The target was a phycobilisome protein from Oscillatoriales.

Target sequence: MHPEIARLLEQAEQRYLQTNELELFRRYAVSLARRMETYEILRDKEEQIFQPVADRLVVTFPDERQDLLERALKHWLLISRYCGTAMLLSDPDFLALRLNDWMTGLVQTHQTQTIECKLYELLLQGVKAELGDKHFPLIQPLFEKAKTMLLEETQPE

Starting binder sequence: DEDDEEAYKEQAKALKELGKIVKRLLKALMKSGGDIDDEIVDLLREIVRLLAKIVKIEQVINKFIAKRLLRIRGRRR

Folding the sequences together gives this model.
Amino acid sequence: MHPEIARLLEQAEQRYLQTNELELFRRYAVSLARRMETYEILRDKEEQIFQPVADRLVVTFPDERQDLLERALKHWLLISRYCGTAMLLSDPDFLALRLNDWMTGLVQTHQTQTIECKLYELLLQGVKAELGDKHFPLIQPLFEKAKTMLLEETQPE
Amino acid sequence: DEDDEEAYKEQAKALKELGKIVKRLLKALMKSGGDIDDEIVDLLREIVRLLAKIVKIEQVINKFIAKRLLRIRGRRR
């Protein structure tokens, strides 16, 4: 849940909320309705989004081990689900926590990075095509966060 | 197979219920006249509960991710 909304809900047990705080609840409710539509499309179209990505990866990397391509696809299917849930919750910490857990268990190579960068490009195109201009802006920031965390230079500090 | 279909059905039901609660909340907020009453708070708490339920069901659904959706096809030369 959006942290500001959760805080206001806790305070409502002890005080009357102001008119401007009611407007935050209204905006939250309207936003949630739109995020639910987007979430349902992502859930319903998941195979339609990912099968063309898988087909294209095989053509793009014809000499690559199939288990590496399958692992990359499984990874980004799960990441895509985390992005959808983070978007639904409007909770930036949810995505960060789930991706951080992912990173601690992941072994990265140059080969894996190349595959996953191409996968991300194809995935984002497929997600945009299925969501369209109306819904894509709701989830685009979550995919961009995942790209930044997982695909850009990730050398440990 | 039936376990993952049950989880998907349960999540769809939770999403449908959440949609009803959101509609009721929007109506309550339109009528409020600048005051929060117990109905608005109760509806927001119900939204919290349903979102938590949806996330919990998702954890079950994600156990099936590797077996069901990602068989690579198009392994032609």

All structures and outcomes were computed rather than measured, with each mutation's effect inferred from a model's assessment of the predicted interface.

## Trial 1

With I36Y and V55Y, both in the binder's second helix, predicted affinity fell sharply. I36 had nestled against target L17, L22 and F25, whereas tyrosine reached only Y16 and L17. At binder position 55, tyrosine traded target L89 for T85 and F94. These nonpolar patches may suit compact side chains better than large polar rings. The starting design remained the incumbent.

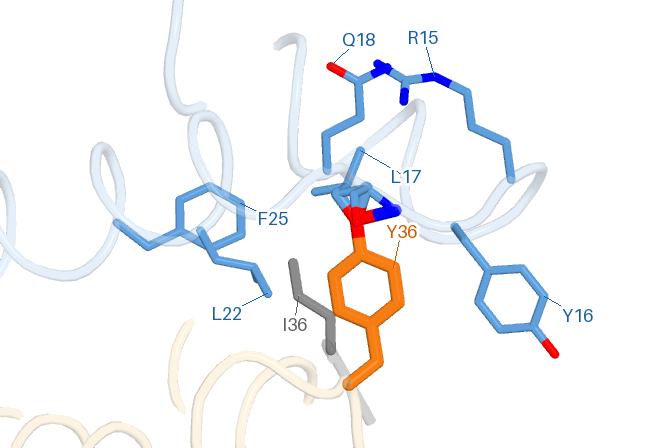
Binder I36Y near target Y16, L17, L22 and F25, with the old side chain gray, the new one orange and target residues blue. Each close-up shows one of several predicted models, with close polar atoms joined by dashes; the description keeps to bonds found in a majority of the models.

## Trial 2

Q11V in the first helix and L69F in the second left predicted affinity essentially unchanged. Valine gave up glutamine's hydrogen bonds to target Y39 and R43. Phenylalanine met target F50 and L77, where leucine had made no lasting contact. The effects may have cancelled or both been small, and neither mutation was kept.

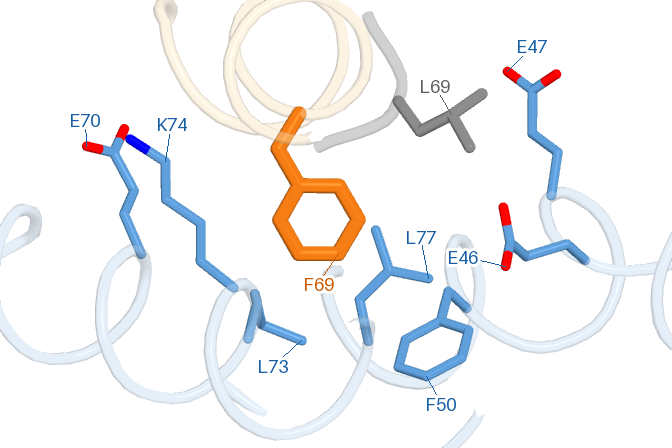
Binder L69F near target F50 and L77.

## Trial 3

L15I and R75T made no appreciable difference to predicted affinity. In the first helix, isoleucine preserved leucine's contact with target Y39 and added E40. In the binder's tail, threonine only grazed target Q66, replacing an unengaged arginine. The incumbent stood.

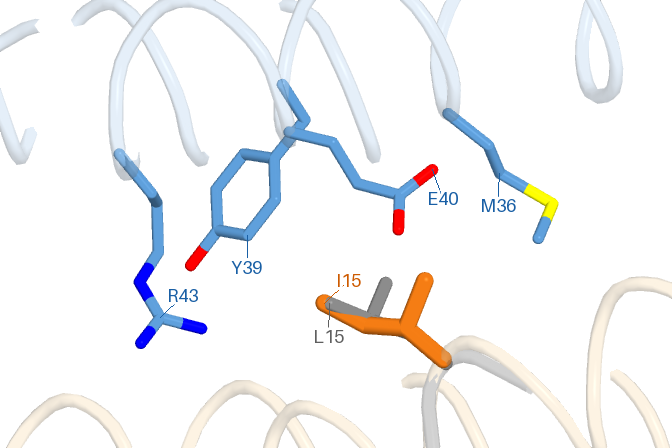
Binder L15I beside target Y39 and E40.

## Trial 4

The binder carrying L25D and L29E was predicted to bind much worse. In the first helix, L25 had rested on target A29, and L29 on target F25 and R26. Neither acidic replacement held a contact, and binder I36 and L44 also lost some packing. Charged groups probably could not substitute for leucine on this largely nonpolar surface, and both were discarded.

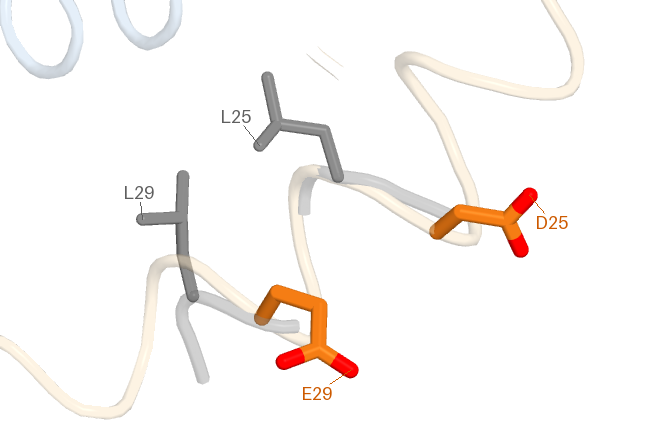
Binder L25D and L29E, with the old binder overlaid on the new pose and no target residue close enough to draw.

## Trial 5

Predicted affinity decreased with Y8K and I61V, which were dropped. Y8, early in the first helix, had lain against target R43 and hydrogen-bonded to R81. Lysine instead brought a positive charge close to that arginine, a likely source of repulsion. In the second helix, V61 gained contact with target L78, but binder N62 lost its hold on both L78 and R81.

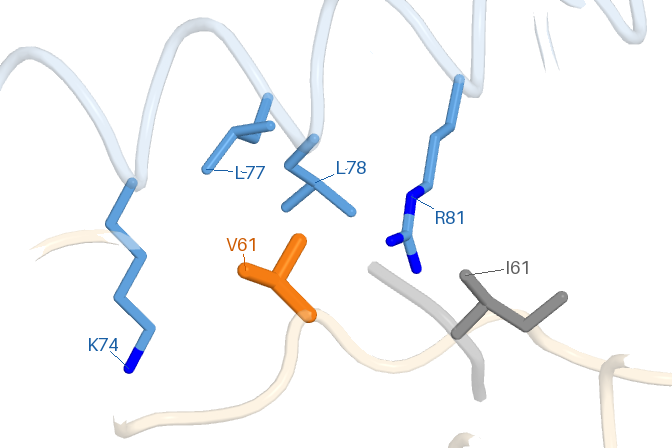
Binder I61V near target L78 and R81, with the old binder overlaid on the new pose.

## Trial 6

V22S and E58Y lowered predicted affinity steeply and were set aside. V22, in the first helix, had contacted target A29 and L32, while E58, midway along the second, had hydrogen-bonded to T85. The model could not place the variant reliably, so lost hydrophobic packing and crowding by tyrosine remained only possible explanations.

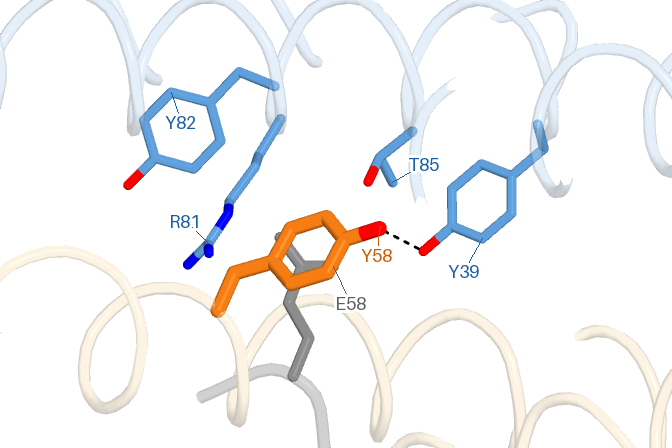
Binder E58Y near target Y39, R81, Y82 and T85.

## Trial 7

Predicted affinity held steady after Q11A and L44W. Alanine relinquished the hydrogen bonds to target Y39 and R43. In the second helix, tryptophan retained leucine's partners, target L9 and F25, and extended to M1, I5, Y28 and A29. The site evidently had room for a large ring, but the pair offered no net gain and was not adopted.

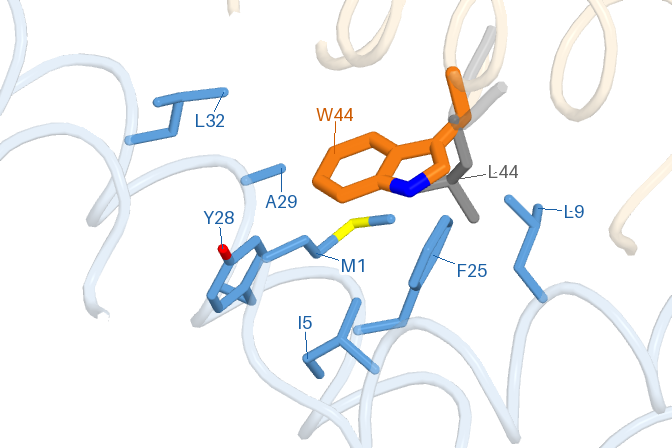
Binder L44W among target M1, I5, L9, F25, Y28 and A29.

## Trial 8

Y8D and D35W produced a large decrease in predicted affinity. The binder adopted a different pose, in which D8 merely brushed target L78 and R81. W35, in the loop between the helices, found no stable partner, whereas aspartate had skimmed target L22. Since both charges had now fared poorly at binder position 8, tyrosine's ring may have mattered, although neither substitution was tested alone. The incumbent was retained.

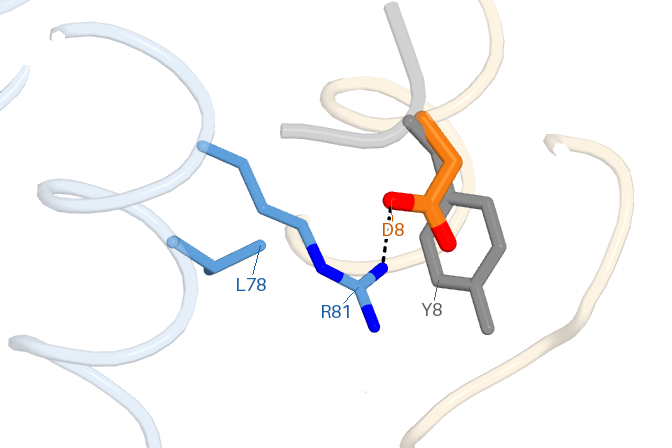
Binder Y8D near target L78 and R81, with the old binder overlaid on the new pose.

## Trial 9

With L29F and R68K, predicted affinity rose. Phenylalanine stayed on target F25 and R26, offering a broader nonpolar face, though leucine's backbone hydrogen bond to R26 disappeared. Late in the second helix, R68 had lacked a steady partner, but lysine formed salt bridges with target E46 and E47 and lay along L77, despite the nearby positive R81. Binder I72 also gained contacts with target F50, Q51 and L77. Either mutation could have contributed, and both entered the new incumbent.

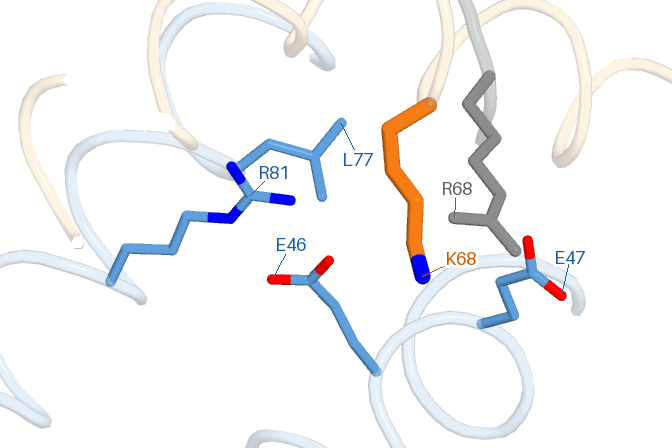
Binder R68K near target E46, E47, L77 and R81.

## Trial 10

E58L and Q59G sent predicted affinity far below the incumbent's, and neither was kept. Leucine touched target R81 and T85 but could not reproduce glutamate's hydrogen bond to T85. Glycine removed a marginal contact with target R98 and may have loosened the second helix. Binder K68 also lost its salt bridge to target E46.

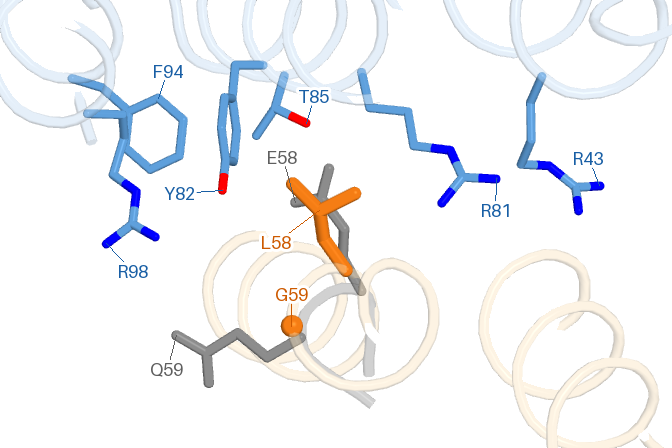
Binder E58L and Q59G near target R81, T85 and R98.

## Trial 11

The variant with I36P and I65A was predicted to bind worse. At the start of the second helix, proline lost isoleucine's contacts with target L17 and L22. Farther along, alanine still met target L77 and L78 but no longer reached K74. Reduced hydrophobic coverage plausibly explained the decline, and both isoleucines were retained.

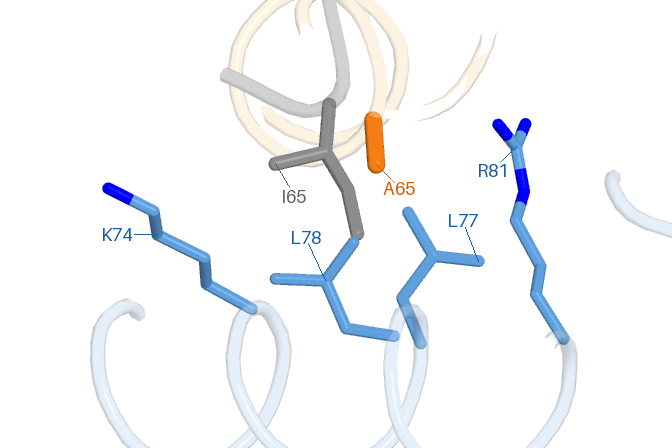
Binder I65A beside target K74, L77 and L78.

## Trial 12

Predicted affinity fell heavily with Q11F and L44T, leaving the incumbent in place. Phenylalanine replaced a hydrogen bond to target Y39 with packing against Y39 and R43. Threonine kept leucine's neighbours, target L9, F25 and Y28, while binder I36 slipped off target L17 and L22. The contacts did not clearly explain so large a fall. A small polar residue may have filled the hydrophobic site poorly, or phenylalanine may have been too bulky where valine and alanine had seemed tolerable.

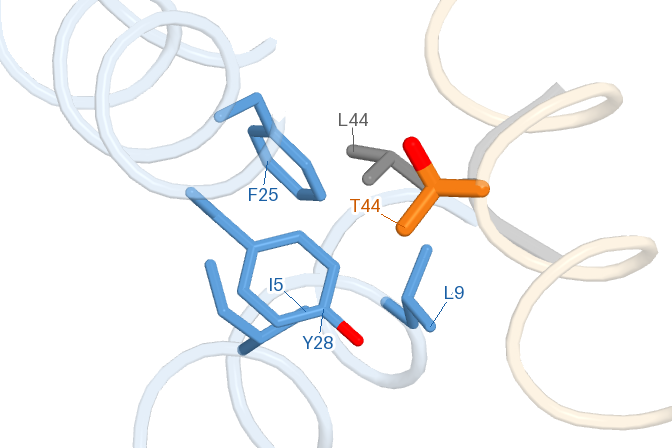
Binder L44T among target L9, F25 and Y28.

## Trial 13

F29Y and I54A greatly decreased predicted affinity and were not carried forward. F29 had covered target F25 and R26, whereas I54, in the second helix, had only lightly touched target Y39 and L88. No dependable pose emerged. The added hydroxyl may have been unwelcome, or alanine may have weakened the binder's own packing.

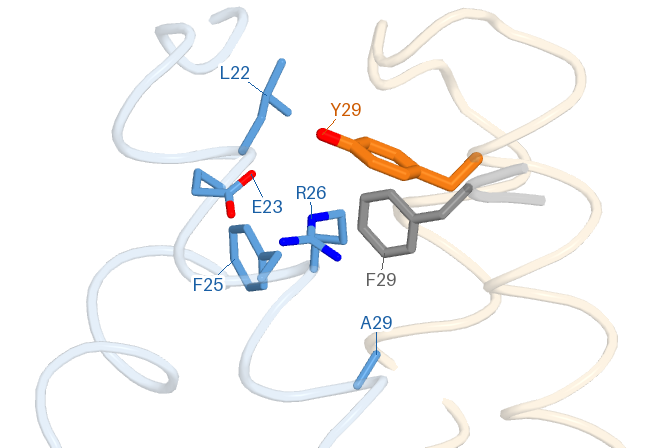
Binder F29Y near target L22, F25 and R26.

## Trial 14

Combining L26F with E58Y gave a design predicted to bind far worse, so the incumbent stayed. L26, in the first helix, had sat against target A29 and V30, and E58 had hydrogen-bonded to T85. Again the placement was too uncertain to interpret. Every variant lacking binder E58 had fared badly, suggesting a need for its polar contact, although each carried a second mutation.

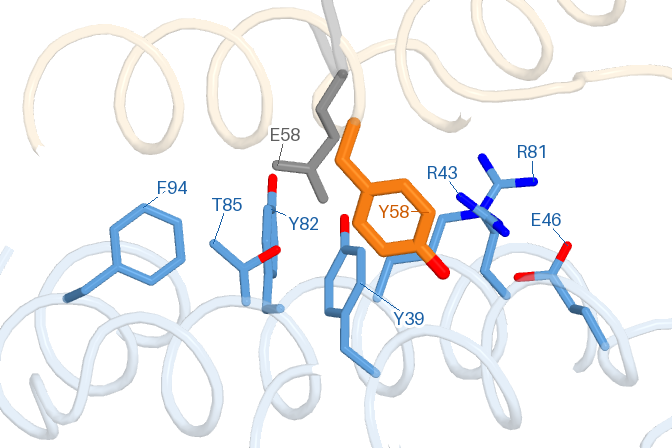
Binder E58Y near target Y39, R43, R81 and T85.

## Trial 15

D37Q and R73M, at opposite ends of the second helix, increased predicted affinity. D37 had made no persistent contact, but glutamine hydrogen-bonded to the backbone of target A12, R15 and L17 and leaned on Y16 and L17. Its longer side chain, able to donate hydrogen bonds, probably suited this target loop. Methionine surrendered arginine's salt bridge to target E70 but kept the packing there and added L73. Although binder I36 lost contact with target L17 and L22, the pair prevailed and joined the incumbent.

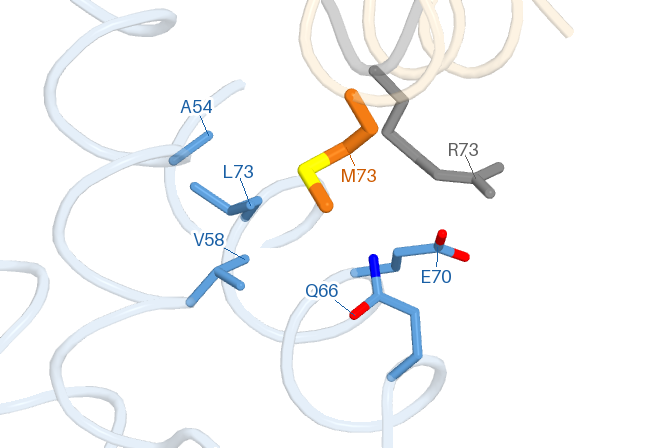
Binder R73M beside target E70 and L73.

## Trial 16

I40A and R75A had little effect on predicted affinity. I40, in the second helix, had contacted target F25, and R75, in the tail, target Q51. The alanines reduced both contacts to a light touch, suggesting that these were peripheral. Neither mutation was kept.

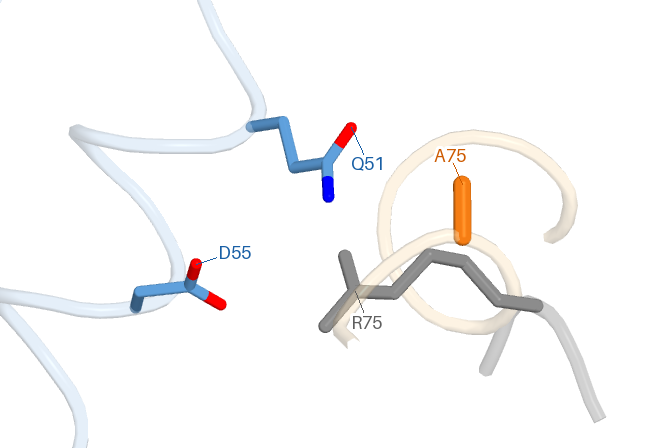
Binder R75A near target Q51 and D55.

## The resulting design

The best design came from trial 15. It carried L29F, D37Q, R68K and R73M, had a confidently modelled interface and was predicted to bind better than the starting binder.

Final sequence: DEDDEEAYKEQAKALKELGKIVKRLLKAFMKSGGDIQDEIVDLLREIVRLLAKIVKIEQVINKFIAKKLLRIMGRRR

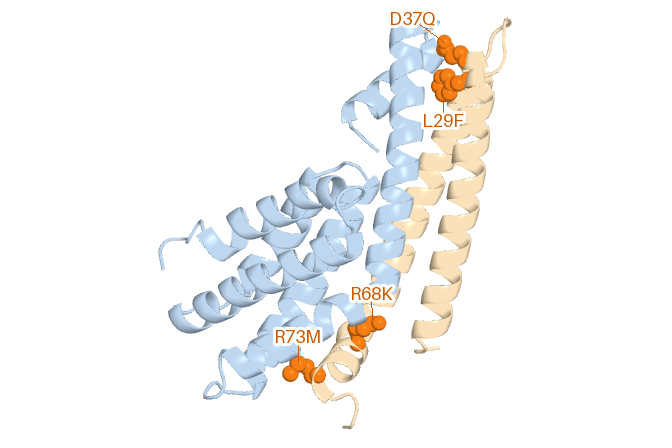
The final complex, with the target pale blue, the binder pale orange and side chains differing from the start as orange spheres.

Because mutations came in pairs, preferences at individual positions remained inferences. The predictions favored nonpolar side chains along the binder's first helix: L15, L18, V22, L25, L26 and F29 covered the target from Y39 back to L22. On the second helix, they favored a substantial hydrophobe at 44 against target L9, F25 and Y28, aliphatic residues at 51 and 55 against target L89, and I65, L69, I72 and M73 over the patch around target F50, L73 and L77.

The favored polar groups had specific partners: binder Q37 with the target backbone around R15, binder E58 with target Y39 and T85, binder N62 with target R81, and binder K68 with target E46 and E47. The predictions weighed against acids at binder positions 25 and 29, a charge at 8, a small polar residue at 22 or 44, tyrosine at 29, 36 or 55, and any tested replacement of E58.